# Nanobody substitutions against a RelE family toxin

The target is a type II toxin-antitoxin system RelE family toxin from Shewanella.

Target sequence: MALSVNWSNSARRQLKAIDTKFKSAILADIDLLSNKQTTGLDICKMMKAKDTFRIRVGDYRIVFVYTRTEPKAIYIEAIGSRGDVYK

Starting nanobody, numbered sequentially: QVQLQESGGGLVQAGGSLRLSCAAAGRTDGIKLLGWFRQAPGKEREFVGTMIWTSGSTYYADSVKGRFIISRDNAKNTVYLQMNSLKPEDTAVYYCAAIDRFLRSSVDFQYWGQGTQVTVSS

The two are predicted to dock like this:
Amino acid sequence: MALSVNWSNSARRQLKAIDTKFKSAILADIDLLSNKQTTGLDICKMMKAKDTFRIRVGDYRIVFVYTRTEPKAIYIEAIGSRGDVYK
Amino acid sequence: QVQLQESGGGLVQAGGSLRLSCAAAGRTDGIKLLGWFRQAPGKEREFVGTMIWTSGSTYYADSVKGRFIISRDNAKNTVYLQMNSLKPEDTAVYYCAAIDRFLRSSVDFQYWGQGTQVTVSS
Repeated sequence: MALSVNWSNSARRQLKAIDTKFKSAILADIDLLSNKQTTGLDICKMMKAKDTFRIRVGDYRIVFVYTRTEPKAIYIEAIGSRGDVYK
Repeated sequence: QVQLQESGGGLVQAGGSLRLSCAAAGRTDGIKLLGWFRQAPGKEREFVGTMIWTSGSTYYADSVKGRFIISRDNAKNTVYLQMNSLKPEDTAVYYCAAIDRFLRSSVDFQYWGQGTQVTVSS
């Protein structure tokens, strides 16, 4: 069963600014993540934030929170190139 | 590990339509993203559109939005590019390409078909 995916306003804006070819690759990885099909995804836990992870997609980073308590969900917090995902 | 074969190219009058097919074989369960590209003589290869394999969601270059439609036959690992309202500037060799889901989150297409020629006469 696929996880729900929720987007911060910041992440939505950041995604719109990305060229369509790269945007589709980012969205494909988020879709795989939501289906729990994570083999091949470059996921790393972020040490200084609770339940926060990132996926590396080419030069882009997708920062998300994963809640394991019901309802289980993914919250896309930020998308950007290397350094830019930290505001 | 994925083989791609385009078909359906040809000569068509401006304003006409043509449907290209991309048949995928091999480890098709490993496709993350399928894309269409084109290359006109003397020009660089350009992005046309993509389909996310698992969701079927599609995304297009601005130059083809509203005219081109990517679709998929769920039973046959085949993706289509329906090209409507064709213009002479759409004349090109069209390629399908794929990104492998198992080769570390990549934005680069690894698998390419041989291409099919589309010629739009005025």

All structures and outcomes here are computed predictions, unverified by measurement.

## Round 1: tyrosine in place of Arg101

Problem: How would tyrosine in place of the binder's Arg101, in CDR3, change the interaction?

Solution: It is predicted to weaken it greatly. Arginine packs against target Leu32 and Gln37, while tyrosine keeps only Leu32. Contacts with target Lys21, Asp29 and Gly58 also go, suggesting that the rigid ring disturbs the wider fit. The starting design stays.

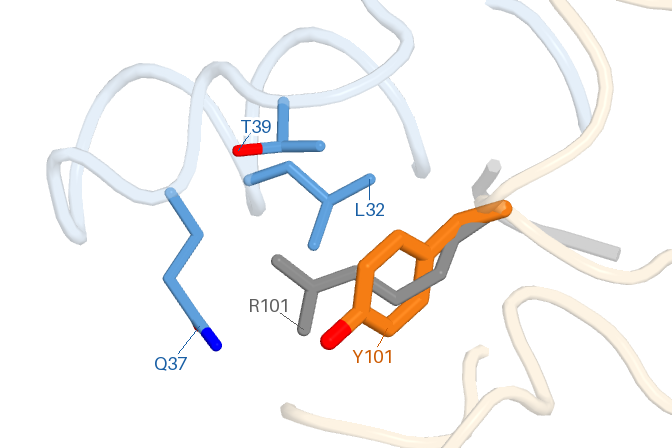
Tyrosine (orange) in place of Arg101 (gray), with target Leu32, Gln37 and Thr39 (blue). Only one of the repeated predictions is pictured each time, with dashes for its possible hydrogen bonds; the text counts only contacts that most of the models share.

## Round 2: tyrosine in place of Phe109

Problem: Is the variant with tyrosine at CDR3 position 109 worse at binding than the best design so far?

Solution: No, it is predicted to be better, and tyrosine is kept. Both rings pack against target Lys21. Binder Leu33 gains contact with target Ala28, while Lys32's packing against target Asp29 and Thr50's hydrogen bond to target Ser24 disappear. These shifts do not clearly explain the gain.

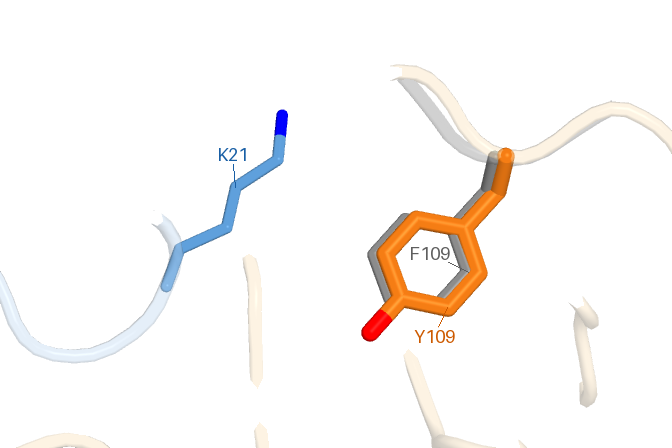
Tyrosine in place of Phe109, with target Lys21.

## Round 3: arginine in place of Thr54

Problem: Tell me whether arginine at CDR2 position 54 affects binding.

Solution: It seems to: predicted binding improves, and arginine is kept. Threonine hydrogen-bonds to Asp31 on the target's helix. Arginine forms a salt bridge with Asp31 and packs against it and target Asn35, so positive charge and longer reach probably both help.

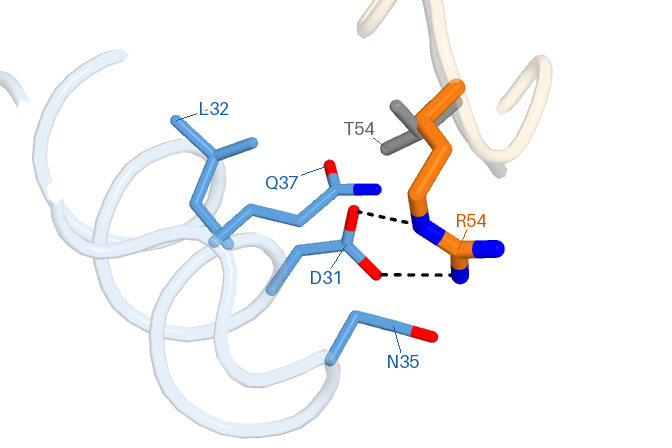
Arginine in place of Thr54, with target Asp31 and Asn35.

## Round 4: tryptophan in place of Tyr59 and Ser105, asparagine in place of Val107

Problem: Are these CDR2 and CDR3 substitutions enhancing, neutral or detrimental to affinity?

Solution: Strongly detrimental, in the model, so they are dropped. Trp59 adds target Thr20 and Lys23 to tyrosine's contacts, Ser24 and Leu27. Trp105 rests against target Arg56, which serine only grazes. Asn107, however, loses valine's packing against target Phe22, Val57 and Gly58. A polar amide may suit that hydrophobic patch poorly, though no substitution is isolated.

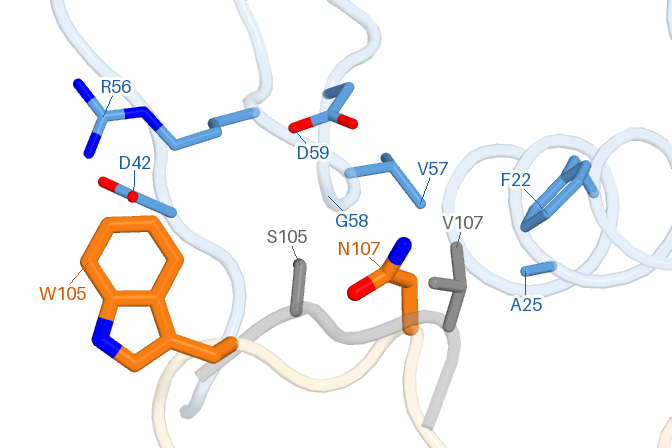
Asparagine in place of Val107 and tryptophan in place of Ser105, with target Phe22, Arg56, Val57 and Gly58.

## Round 5: alanine in place of Leu33, threonine in place of Arg54 and Val107

Problem: How would these substitutions, one in each CDR, change the interaction?

Solution: They are expected to weaken it greatly, and none is kept. Leucine covers target Ser24, Ala25 and Ala28, whereas alanine only brushes Ala28. Thr54 trades the salt bridge with target Asp31 for a hydrogen bond, undoing round 3. Thr107 holds target Val57 and gains Ala25 but loses Phe22 and Gly58. Each could contribute.

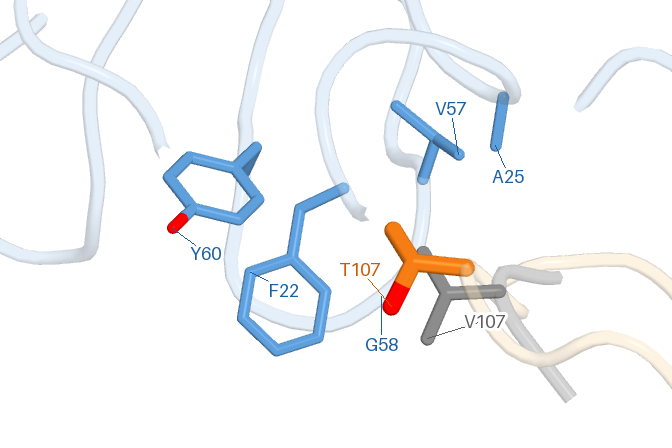
Threonine in place of Val107, with target Phe22, Ala25, Val57 and Gly58.

## Round 6: glycine in place of Ser105

Problem: Does glycine at CDR3 position 105 make binding worse than in the best design so far?

Solution: No, predicted binding is about equivalent, and serine stays. Serine by now only skims the target around Gly40 and Arg56. Glycine makes a backbone-to-backbone hydrogen bond with target Gly58, without evident benefit.

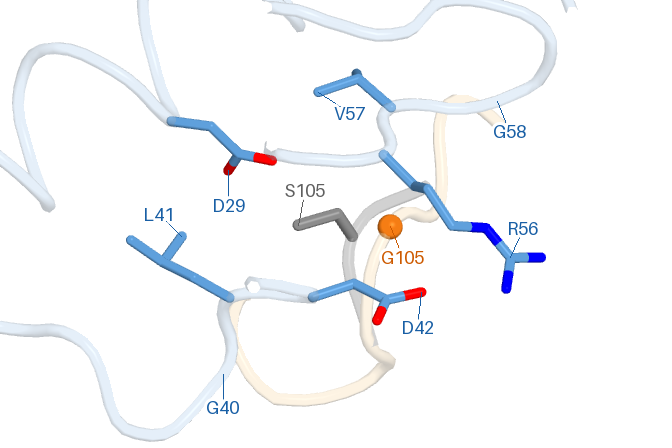
Glycine in place of Ser105, with target Gly40, Arg56, Val57 and Gly58.

## Round 7: lysine in place of Ser105

Problem: Tell me whether lysine at this CDR3 position affects binding.

Solution: It doesn't appear to in the model, so serine remains. Serine's light contacts give way to no lasting ones, while binder Ser106 now packs against target Val57. The side chain at 105 seems to contribute little.

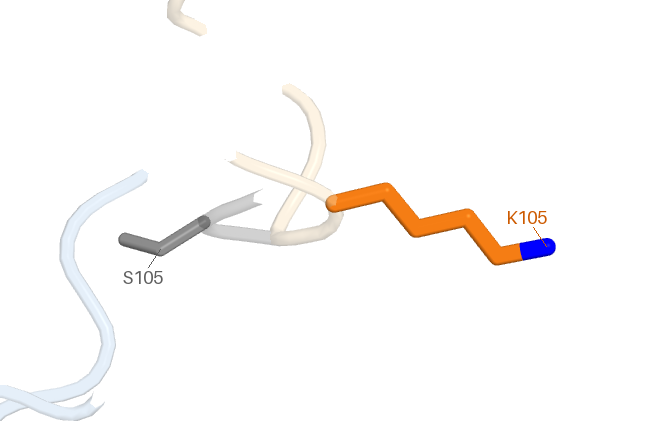
Lysine in place of Ser105, with the old binder overlaid on the new pose and no target residue near enough to draw.

## Round 8: lysine in place of Arg101

Problem: Classify lysine at CDR3 position 101: enhancing, neutral or detrimental?

Solution: Neutral for predicted affinity, and arginine stays. Lysine preserves the packing against target Leu32 and adds a hydrogen bond to target Gln37. Unlike tyrosine, it shares arginine's flexibility and charge, which may explain why it is tolerated.

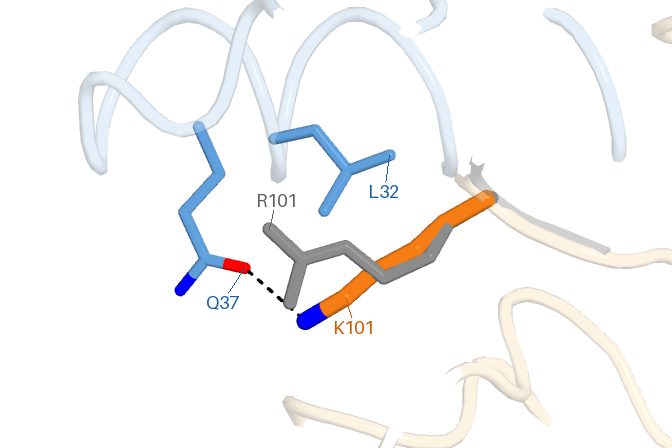
Lysine in place of Arg101, with target Leu32 and Gln37.

## Round 9: glutamine in place of Arg104

Problem: How would glutamine at CDR3 position 104 change the interaction?

Solution: It likely wouldn't change the predicted strength, so arginine remains. Arginine packs against Asp42 in a target loop and forms a salt bridge with it, while glutamine makes no persistent contact. This charge pair appears dispensable here.

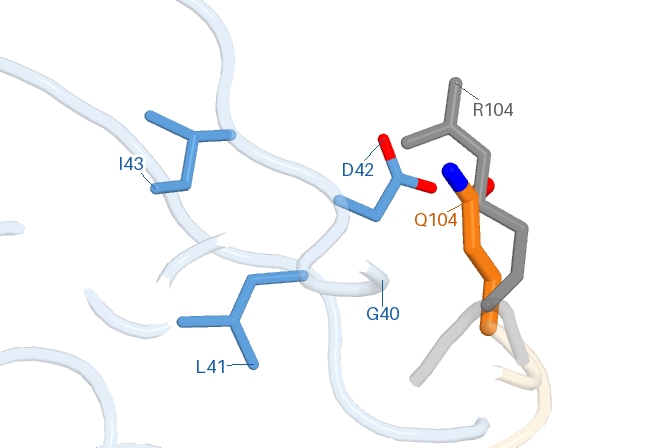
Glutamine in place of Arg104, with target Gly40, Leu41 and Asp42.

## Round 10: tyrosine in place of Arg54

Problem: Is the variant with tyrosine at CDR2 position 54 worse at binding than the best design so far?

Solution: Yes, it is predicted to be much worse, and is dropped. The ring packs against target Leu32, Asn35 and Gln37 but gives up the salt bridge with Asp31. Binder Ser55's backbone now hydrogen-bonds to that aspartate, apparently a poor replacement for the charge pair.

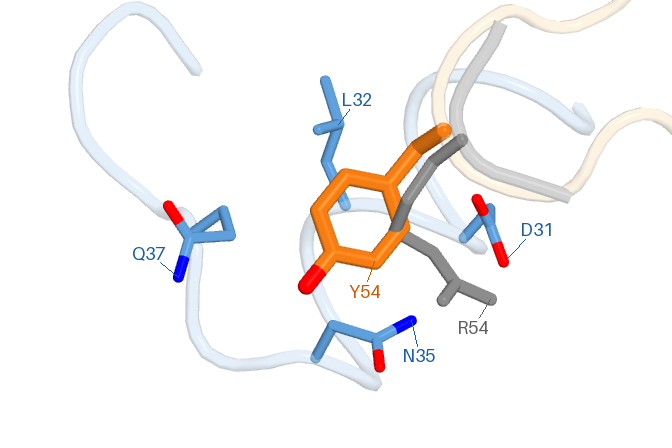
Tyrosine in place of Arg54, with target Asp31, Leu32, Asn35 and Gln37.

## Round 11: methionine in place of Lys32, phenylalanine in place of Arg101, threonine in place of Phe102

Problem: Tell me whether these CDR1 and CDR3 substitutions affect binding.

Solution: They seem to: predicted binding weakens sharply, and they are discarded. Beforehand, Lys32 forms a salt bridge with target Asp29, Arg101 touches target Leu32, and Phe102 touches target Thr39. The variant cannot be placed reliably on the target. Removing two positive charges near an acidic helix face is one possible cause.

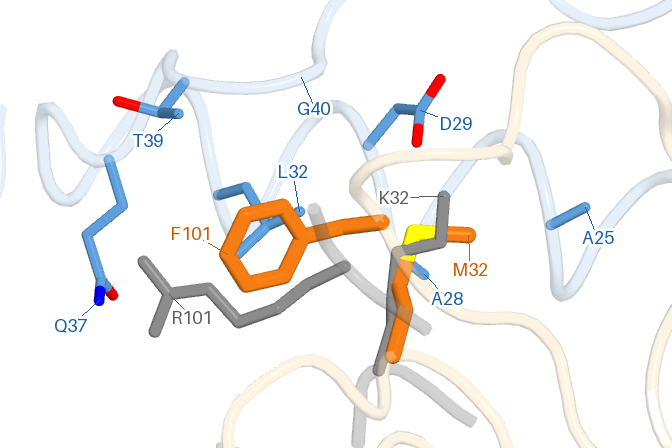
Methionine in place of Lys32 and phenylalanine in place of Arg101, with target Asp29, Leu32 and Gln37.

## Round 12: lysine in place of Arg54, arginine in place of Leu103, asparagine in place of Tyr109

Problem: Classify these CDR2 and CDR3 substitutions: enhancing, neutral or detrimental?

Solution: Highly detrimental to predicted affinity, so none is kept. They alter the partner of target Asp31, a leucine grazing target Gly40, and the ring against target Lys21. The model finds no convincing arrangement, so contacts cannot show which substitution is responsible.

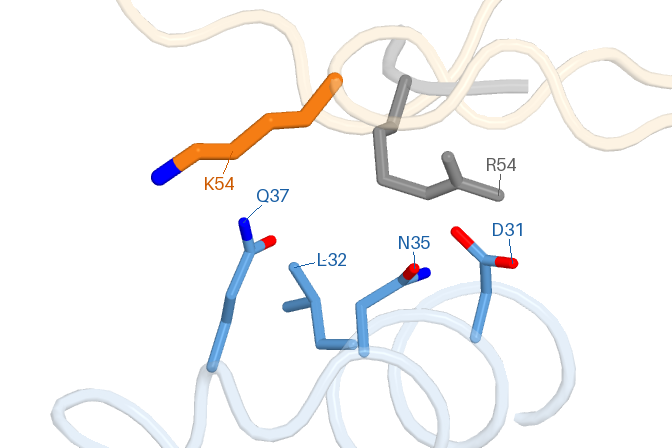
Lysine in place of Arg54, with target Asp31 and Asn35.

## Round 13: serine in place of Ile52

Problem: How would serine at CDR2 position 52 change the interaction?

Solution: It is expected to make little difference, and isoleucine stays. Isoleucine packs against target Leu27 and Ala28, while small, polar serine hardly reaches Ala28. That hydrophobic contact seems nonessential.

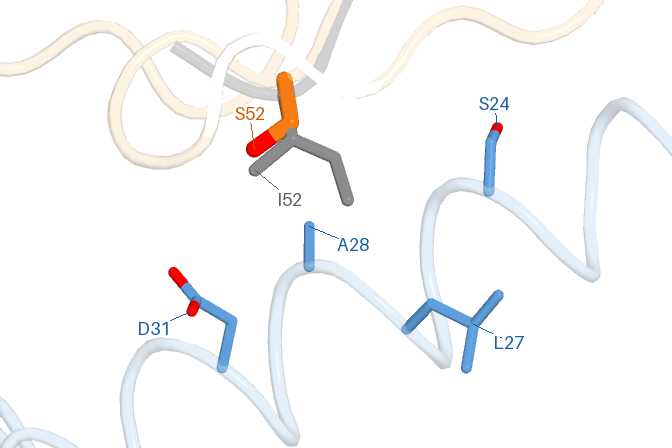
Serine in place of Ile52, with target Leu27 and Ala28.

## Round 14: arginine in place of Ile52, leucine in place of Arg101, glutamine in place of Leu103

Problem: Is this CDR2 and CDR3 variant worse at binding than the best design so far?

Solution: Yes, far worse by prediction, and it is set aside. The original residues meet target Leu27 and Ala28, Leu32, and marginally Gly40, respectively. The variant's position on the target is uncertain. Arginine might crowd the helix, or the lost charge at 101 might matter, but neither is tested alone.

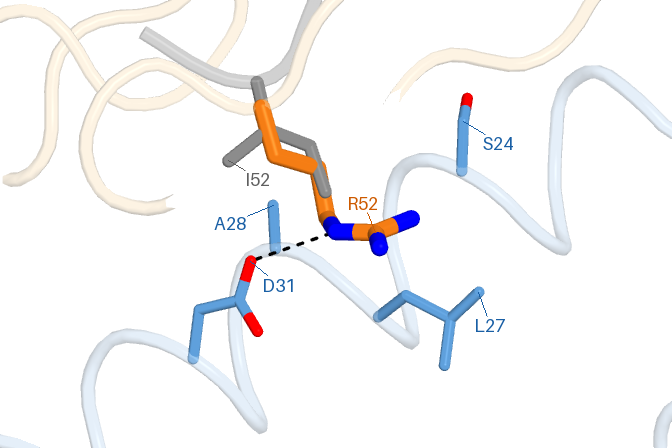
Arginine in place of Ile52, with target Ser24, Leu27, Ala28 and Asp31.

## Round 15: isoleucine in place of Tyr59

Problem: Tell me whether isoleucine at CDR2 position 59 affects binding.

Solution: Predicted binding appears about the same, so tyrosine remains. Isoleucine keeps contact with target Ser24 and exchanges Leu27 for Thr20, while binder Ile52 gains contact with target Asp31. A ring seems unnecessary here.

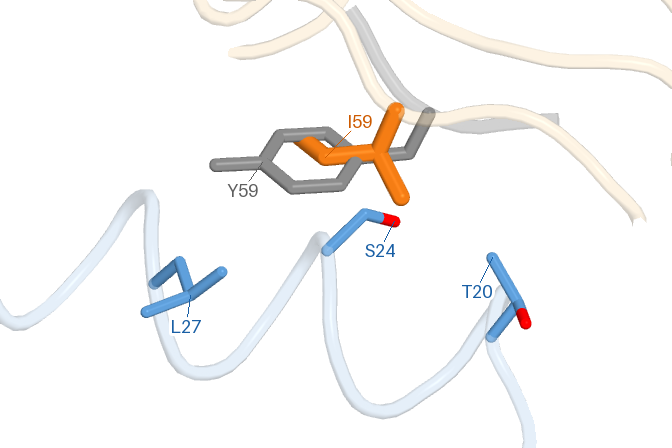
Isoleucine in place of Tyr59, with target Thr20, Ser24 and Leu27.

## Round 16: tryptophan in place of Phe102, alanine in place of Leu103, glycine in place of Ser105

Problem: Classify these CDR3 substitutions: enhancing, neutral or detrimental?

Solution: Enhancing, the model predicts, and all three are kept. Trp102 only brushes target Thr39, which phenylalanine packs against, and Ala103, like leucine, grazes target Gly40. Binder Leu33 and Arg101 lose contact with target Ser24 and Leu32, respectively. However, Gly105 and Arg104 gain backbone-to-backbone hydrogen bonds with target Gly58 and Gly40, respectively. The loop may settle better, but no single substitution earns the credit, and glycine alone is neutral.

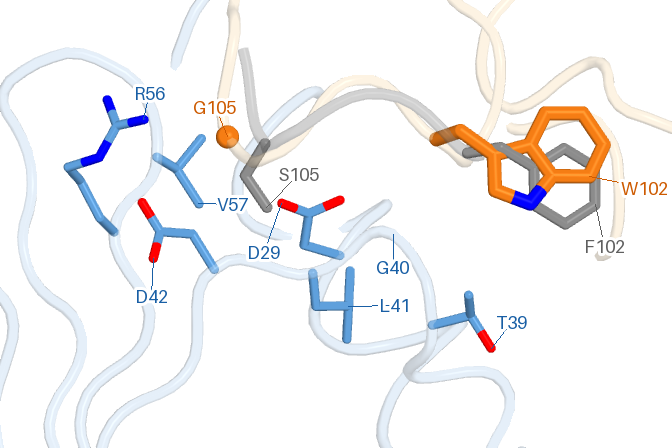
Glycine in place of Ser105 and tryptophan in place of Phe102, with target Thr39, Gly40, Asp42 and Arg56.

## The final design

The best design overall carries Arg54, Trp102, Ala103, Gly105 and Tyr109. It is predicted to bind far better than the start, with a confidently modelled interface.

Final sequence: QVQLQESGGGLVQAGGSLRLSCAAAGRTDGIKLLGWFRQAPGKEREFVGTMIWRSGSTYYADSVKGRFIISRDNAKNTVYLQMNSLKPEDTAVYYCAAIDRWARGSVDYQYWGQGTQVTVSS

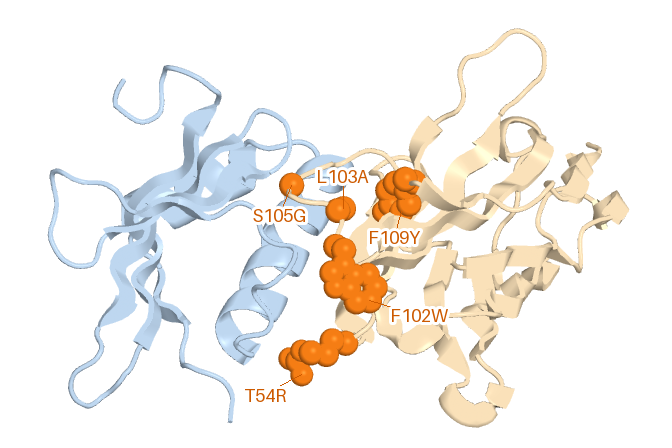
The final complex, with the target pale blue, the binder pale orange and the substituted side chains as orange spheres.

## What this target wants from a binder

The predictions favor positive side chains facing the target's acidic helix residues: arginine at binder position 54 for Asp31 and, less directly tested, lysine at 32 for Asp29. They favor tyrosine at 109, which joins framework Phe37 and Phe47 around target Lys21. Hydrophobic Leu33 against target Ala25 and Ala28, and Val107 against target Phe22 and Val57, appear worth keeping, though both change only in combinations.

In CDR3, the favored design combines Trp102, Ala103 and Gly105, with backbone hydrogen bonds to target Gly40 and Gly58. Positions 52, 59, 104 and 105 tolerate the single substitutions tried, and 101 accepts lysine. The predictions argue against tyrosine at 54 or 101 and, more tentatively, against polar residues at 107 or removing the charges at 32 and 101.